Interviewer: An arginine on one of the target's helices stands out at this site, within reach of both chains of an antibody Fv. The target is a Streptomyces DNA-binding protein, or possibly one domain of it.

Target sequence: MASQHLRPGHLTAEQTRQVLGITAGALRQLVYRGQLTRSGGTERHPCYAVADVTALVFKRRERKVA

Starting Fv: VH: QITLKESGPTLVKPTQTLTLTCTFSGFSLSTGGIAVSWIRQPPGKALEWLASIYSEDVKFYNPSLKSRLTVTKDTSKNQVVLTMTNMDPVDTATYYCARLDNLALDYWGQGTLVTVSS VL: DIQMTQSPSSLSTSVGDRVTITCRASQDIGKLLAWYQQKPGKAPKLLIYDASRLQSGVASRFSGSGSGTDFTFTISSLQPEDVATYFCQQLLGLEGTFGQGTKLEIK

Co-folded model of the target and the binder:
Amino acid sequence: MASQHLRPGHLTAEQTRQVLGITAGALRQLVYRGQLTRSGGTERHPCYAVADVTALVFKRRERKVA
Amino acid sequence: QITLKESGPTLVKPTQTLTLTCTFSGFSLSTGGIAVSWIRQPPGKALEWLASIYSEDVKFYNPSLKSRLTVTKDTSKNQVVLTMTNMDPVDTATYYCARLDNLALDYWGQGTLVTVSS
Amino acid sequence: DIQMTQSPSSLSTSVGDRVTITCRASQDIGKLLAWYQQKPGKAPKLLIYDASRLQSGVASRFSGSGSGTDFTFTISSLQPEDVATYFCQQLLGLEGTFGQGTKLEIK
Repeated sequence: MASQHLRPGHLTAEQTRQVLGITAGALRQLVYRGQLTRSGGTERHPCYAVADVTALVFKRRERKVA
Repeated sequence: QITLKESGPTLVKPTQTLTLTCTFSGFSLSTGGIAVSWIRQPPGKALEWLASIYSEDVKFYNPSLKSRLTVTKDTSKNQVVLTMTNMDPVDTATYYCARLDNLALDYWGQGTLVTVSS
Repeated sequence: DIQMTQSPSSLSTSVGDRVTITCRASQDIGKLLAWYQQKPGKAPKLLIYDASRLQSGVASRFSGSGSGTDFTFTISSLQPEDVATYFCQQLLGLEGTFGQGTKLEIK
């Protein structure tokens, strides 16, 4: 809770799923499959790099073309 | 059909607070991956992003302006409101709201010119 | 903080000519770049996203290419209605920094 401050270039899990447009369960699956890797925070309050999240938006859009 | 429109005062005195409303239709902020963004453009100058707000009140602000900006939404009215405090003549610009869909600003309002002068 | 440097700042050329505009990012942004067209007195219009993908309803004479730090926007054969200012925007950071623009005119 006290470590909720967003470090520059990082997103919370809530911010991440909103940017990706996915559910919390889908986010857990992306992390489990190694498609998105925690870059900070704690196990209870993970953080993800903005660059990784935005790159994943691009990658998910590419798959729709195939 | 997706539309956005900015409304609010066109003339503001220095030190006053600007409040702008974006009214949109054809989409809602109940859908993840979609935000409404505020962007401004001083006459003849580059576009500058100000703020974005997503469906679950997830908000992002331009760090250089964060202390002066507040963005809120009213989902029932399909409205987003930008508040900017302590206005100065350098803040004279056209203010746009736009839909952010998958990181691209695909639909824009017509913009509203806000002049800040004594 | 990702800086976008756009060149040239202005360009004057003839109908039918090939137009090339470049943007350089201060860091590797992958393909996360968009191009916008802004006509005088109007809001910007999205032309290209993800560096090279044409937005629906945009004429095929517009194209984009590049990845990493160097990006190119091309109009294959300039038309009179293409007189506008063109902007790039990085999409890697959520701040969405814009280039300063390129004003395109016809001789």

How do they meet?

Designer: Every structure and outcome here is computed, and nothing is measured. With each chain numbered sequentially, that arginine is target Arg61. VL and the third loop of VH cover its helix, including Thr54 and Phe58, while the other VH loops meet the helix carrying target Gln18. The best design so far serves as the baseline.

Interviewer: What happens with VH N102Y and VL K31W?

Designer: Predicted affinity falls steeply. In the baseline, VH Asn102 has a backbone hydrogen bond with target Arg61, and VL Lys31 lies against target Phe58. Two large rings may crowd this helix, but the mutant has no reliable pose to confirm that.

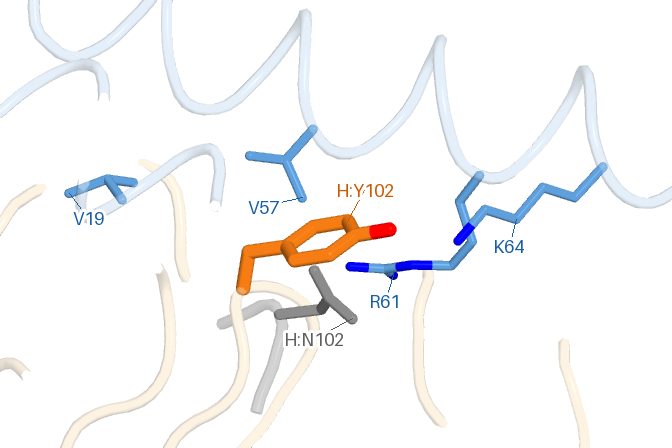
VH N102Y on the baseline pose near target Val57 and Arg61, with the old side chain gray, the new one orange and target residues blue. Dashes in these pictures mark polar contacts in a single prediction; some don't hold up in repeat predictions, and the text doesn't count them.

Interviewer: And VH E56K with VH N102D?

Designer: That mutant is far inferior by the score. VH Glu56 forms a salt bridge with target Arg17 and a hydrogen bond with Gln18, though it sits near the like charge of Glu14. Lysine reverses its charge, while aspartate adds an acid near target Arg61. The new contacts are uncertain, so neither mutation takes the blame alone.

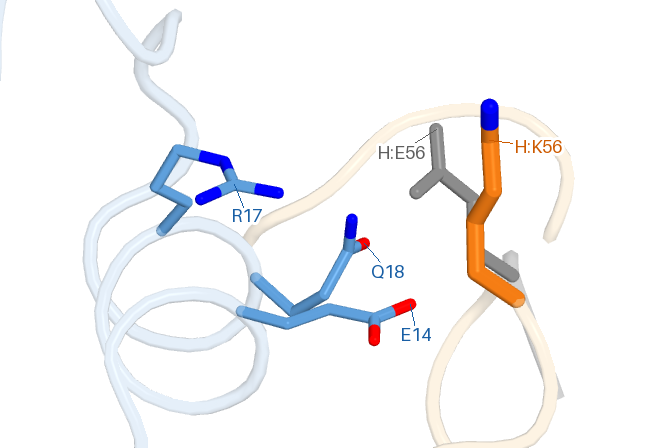
VH E56K beside target Glu14, Arg17 and Gln18.

Interviewer: What about VL L32I and L91I?

Designer: They are expected to hurt. VL Leu32 rests on target Thr54 and Phe58, whereas VL Leu91 only grazes Thr54. Isoleucine branches closer to the backbone and may fit less well, though its placement is unresolved.

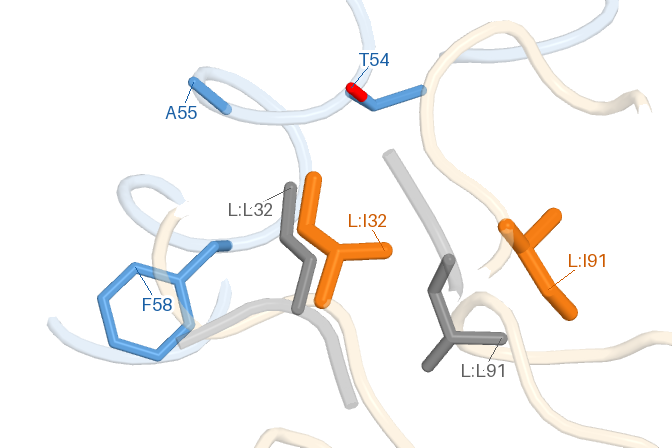
VL L32I and L91I on the baseline pose, with target Thr54, Ala55 and Phe58.

Interviewer: How do VL L92K and L94D fare?

Designer: Predicted affinity falls a long way. In the third VL loop, Leu92 touches target Ala51, and Leu94 sits against target Leu11 and Val50. No dependable pose emerges, but burying charges on this nonpolar patch would plausibly be costly.

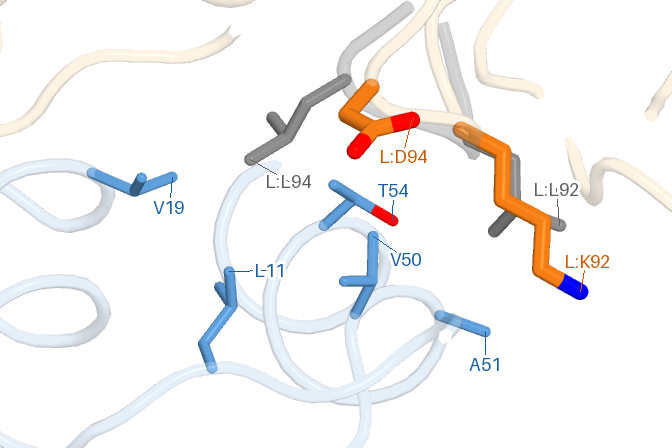
VL L92K and L94D on the baseline pose, with target Leu11, Val50 and Ala51.

Interviewer: Suppose VH takes V58S and N102L.

Designer: The result is inferior by the score. VH Val58 lies along target Glu14, Gln15 and Gln18, and serine offers less surface for packing. Leucine at VH 102 removes a polar amide near target Arg61. Either could matter, and the mutant's geometry is too uncertain to decide.

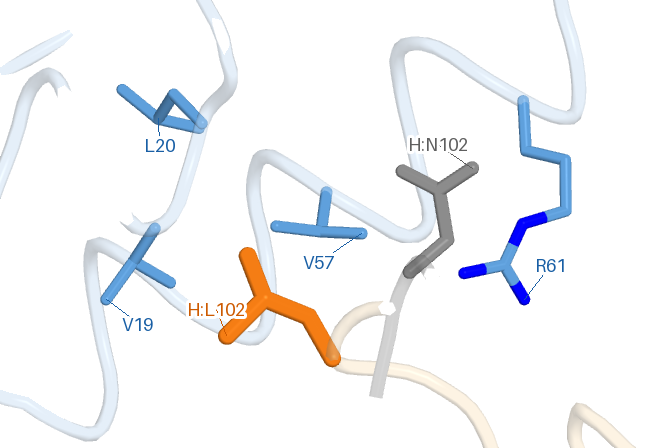
VH N102L on the baseline pose, among target Val19, Leu20, Val57 and Arg61.

Interviewer: What do VH G33H and E56L do?

Designer: They are expected to hurt badly. Gly33, in the first VH loop, makes a backbone-to-backbone hydrogen bond with target Gln18, an approach that may leave no room for histidine. Leucine also cannot make the polar side-chain contacts of VH Glu56. Both arguments rest on the baseline, since the mutant cannot be placed reliably.

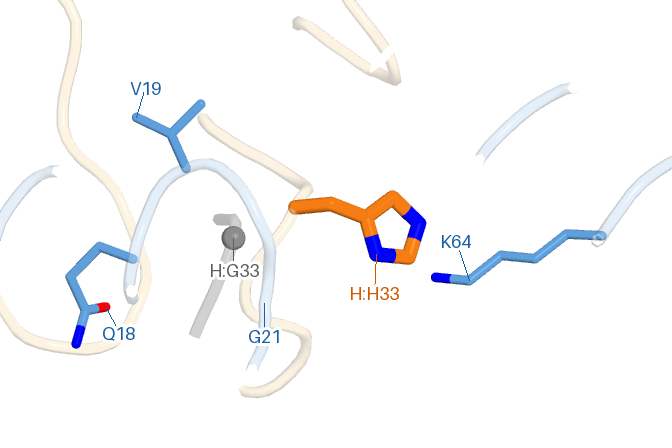
VH G33H near target Gln18, Val19 and Gly21.

Interviewer: And VH E56Y together with N102L?

Designer: Predicted affinity falls. Tyrosine cannot keep the salt bridge to target Arg17, and no clear replacement contacts emerge. VH N102L also appears in an earlier losing mutant, so the tyrosine may not be responsible.

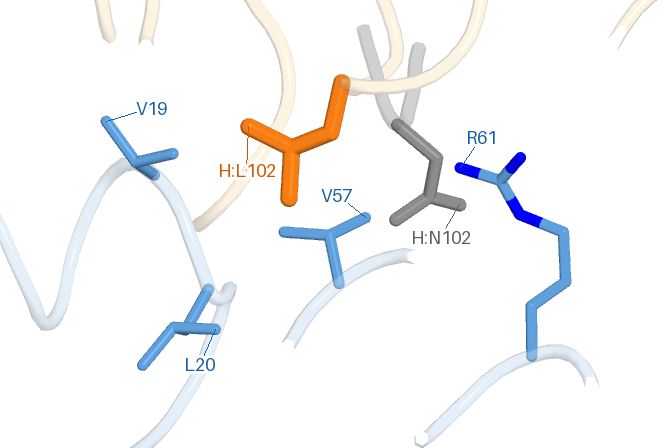
VH N102L overlaid on the baseline beside target Val57 and Arg61.

Interviewer: What comes of VH E56K with VL L92A?

Designer: Predicted affinity rises sharply, and this becomes the baseline. VH Lys56 still leans on target Gln18, giving up the glutamate's hydrogen bond there and its salt bridge to Arg17, but also ending the like-charge pairing with Glu14. VL Ala92 loses the contact with target Ala51 and keeps the backbone hydrogen bond to Thr54. Less repulsion or an easier fit of the VL loop could explain the gain. The earlier loss with VH E56K now seems to depend on its partner, VH N102D, or on retaining VL Leu92.

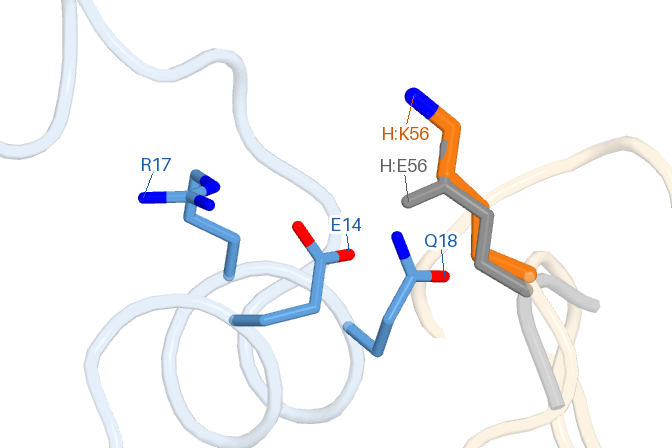
VH E56K with target Glu14, Arg17 and Gln18.

Interviewer: From there, what about VH G33K and VL R53Y?

Designer: By the score, that is far inferior. Lysine adds a long side chain where VH Gly33 meets the backbone of target Gln18, and tyrosine puts a rigid ring where VL Arg53 touches target Val65. Crowding is plausible, although there is no trustworthy pose to show it.

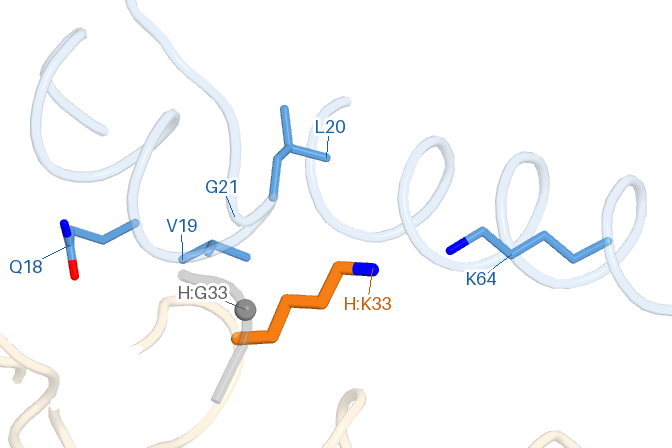
VH G33K near target Gln18, Val19, Leu20 and Gly21.

Interviewer: How about VL L32Y and Y49F?

Designer: The pair is expected to hurt greatly. A tyrosine may be too big for the place VL Leu32 occupies against target Thr54 and Phe58. VL Tyr49, a framework residue lying against target Arg61, meanwhile loses its hydroxyl. Where either new ring settles is unclear.

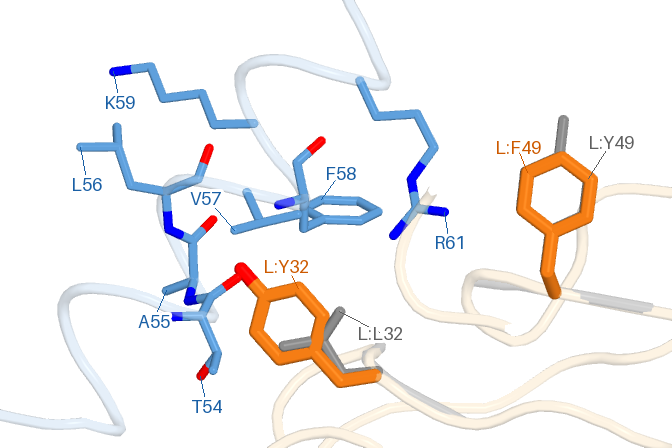
VL L32Y and Y49F on the baseline pose, with target Thr54, Phe58 and Arg61.

Interviewer: And VH N102W with L103V?

Designer: There is a large fall in predicted affinity. VH Leu103 reaches target Thr54 and Val57, and valine may be too short to do so. Next door, tryptophan adds considerable bulk near target Arg61. Without a settled pose, both remain inferences.

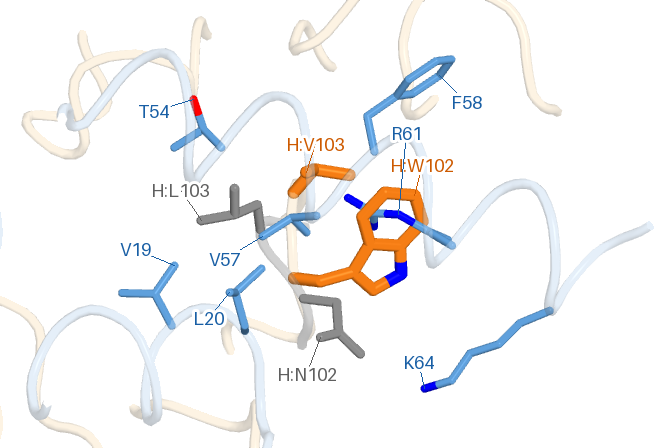
VH N102W and L103V on the baseline pose, with target Thr54, Val57 and Arg61.

Interviewer: What does VH N102L do alongside VL R53K?

Designer: It gives a mutant far inferior by the score, with no dependable contacts to read. Lysine keeps the charge of VL Arg53 but may cover target Val65 less well. Every mutant carrying VH Leu102 has lost ground, which casts suspicion on it without isolating it.

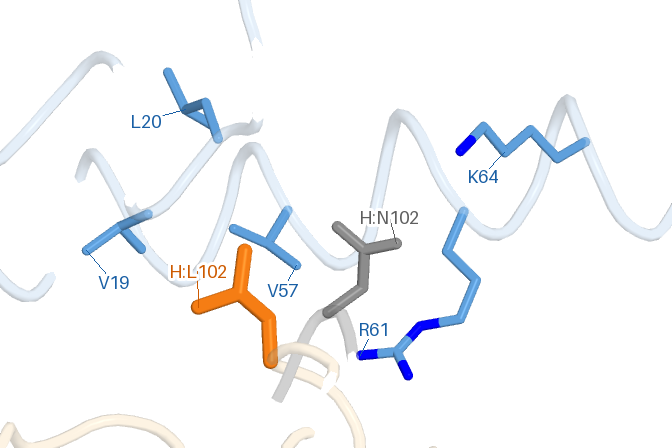
VH N102L on the baseline pose near target Val57, Arg61 and Lys64.

Interviewer: What about VH F60I and VL L32N?

Designer: Predicted affinity falls heavily. VH Phe60 covers target Leu11, Gln15 and Val19, and isoleucine lacks its broad ring. Asparagine puts a polar group where VL Leu32 meets target Phe58. Packing may suffer in both places, though the model cannot position this mutant firmly.

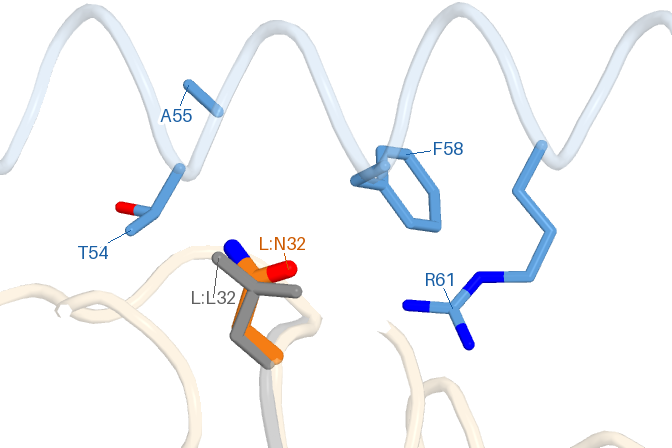
VL L32N on the baseline pose beside target Thr54, Ala55 and Phe58.

Interviewer: And VH N102Q with VL D50W?

Designer: That is expected to hurt. VH Gln102 touches target Arg61 but lacks the backbone hydrogen bond seen with asparagine. VL Trp50 keeps the aspartate's contact with target Phe58 and loses its salt bridge to Arg61. Packing alone seems a poor substitute for polar bonds to this arginine.

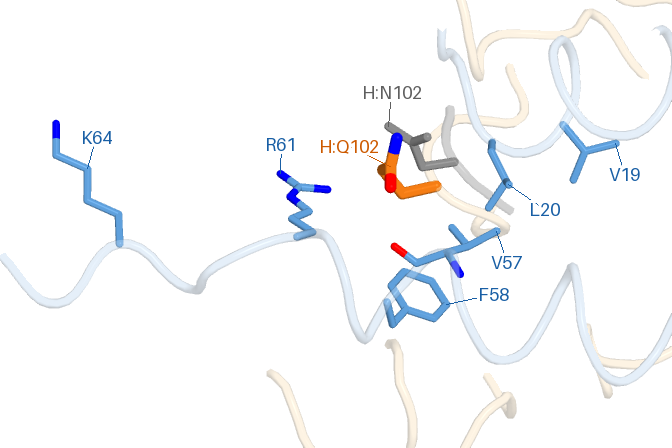
VH N102Q near target Val57, Phe58 and Arg61.

Interviewer: How do VH G33A and VL L91I compare?

Designer: They are far inferior by the score, and the pose is unresolved. Even a methyl group may disturb the approach of VH Gly33 to target Gln18, or the loop may need glycine's backbone freedom. VL L91I, at the edge of target Thr54, could also contribute.

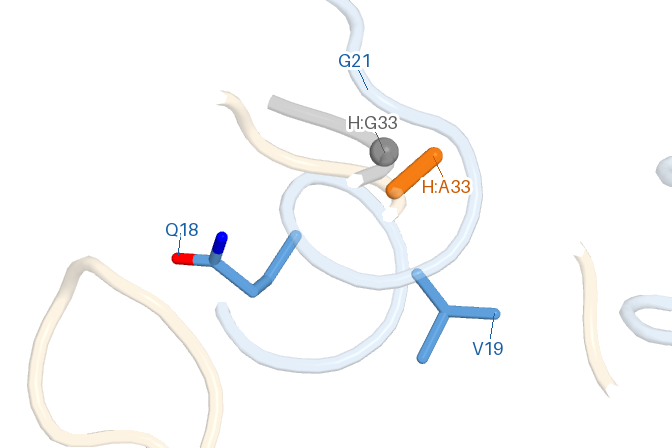
VH G33A beside target Gln18, Val19 and Gly21.

Interviewer: What happens with VH V58F and A104L?

Designer: The mutant is superior by the score, and both mutations join the baseline. VH Val58 touches target Gln15 and Gln18, whereas phenylalanine covers Gln15 and the nonpolar Leu11. VH Ala104 has no consistent contact, but leucine reaches target Arg61, whose long side chain offers a surface for packing. Either may supply the gain. The neighbours adjust too: VH Lys56 gains a backbone hydrogen bond to target Gln18, VH Ser55 loses its bond to that residue, and VH Phe60 leaves target Leu11 and Gln15.

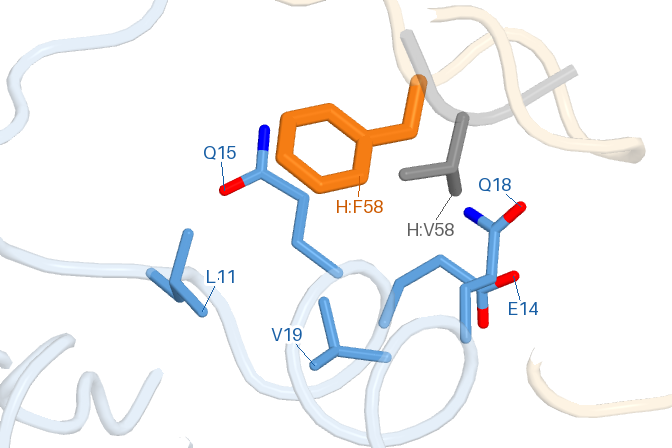
VH V58F with target Leu11, Gln15 and Gln18.

Interviewer: And VH K56E with VL G93T?

Designer: Predicted affinity falls sharply. VH Lys56 packs and bonds with target Gln18, and restoring glutamate may revive the repulsion with Glu14. VL Gly93 only brushes target Val50, but threonine could strain its loop. No reliable pose separates these explanations.

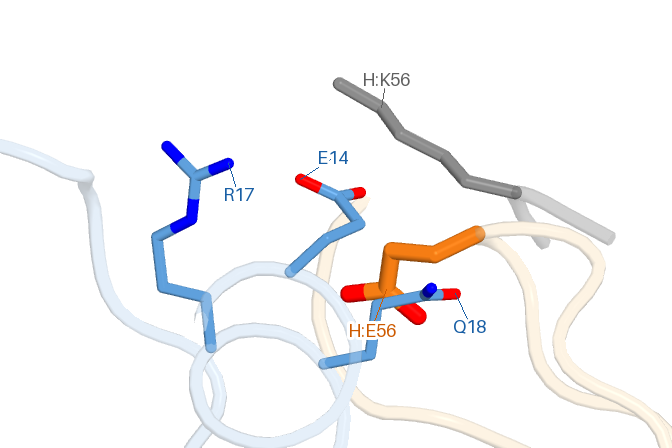
VH K56E on the baseline pose near target Glu14, Arg17 and Gln18.

Interviewer: Which design is best overall?

Designer: The one carrying VH E56K, V58F and A104L with VL L92A. It is far superior to the start by the score, and its interface is predicted with moderate confidence.

Its sequence: VH: QITLKESGPTLVKPTQTLTLTCTFSGFSLSTGGIAVSWIRQPPGKALEWLASIYSKDFKFYNPSLKSRLTVTKDTSKNQVVLTMTNMDPVDTATYYCARLDNLLLDYWGQGTLVTVSS VL: DIQMTQSPSSLSTSVGDRVTITCRASQDIGKLLAWYQQKPGKAPKLLIYDASRLQSGVASRFSGSGSGTDFTFTISSLQPEDVATYFCQQLAGLEGTFGQGTKLEIK

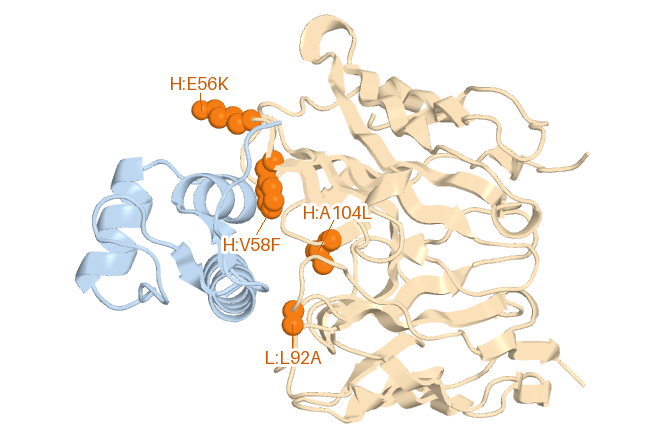
The whole final complex, with the target pale blue, the binder pale orange and side chains that differ from the start as orange spheres.

Interviewer: So what does this target want from a binder?

Designer: Around target Gln18, the predictions favor glycine at VH 33 for backbone contact, tyrosine at VH 54 for packing, lysine over glutamate at VH 56, and an aromatic ring at VH 58 reaching target Leu11. Around target Arg61, they favor polar bonds from VH Asn102 and VL Asp50, flanked by VH Leu104 and VL Tyr49. Leucines at VH 103, VL 32 and VL 94 cover the largely nonpolar surface, VL Lys31 and Arg53 rest on target Phe58 and Val65, and a small alanine suffices at VL 92.

Because the mutations come in pairs, each preference is an inference. Taken together, the predictions argue against adding a side chain at VH 33, replacing VH Asn102, giving up the salt bridge to target Arg61, or trading those packing leucines for charged, polar or differently shaped residues.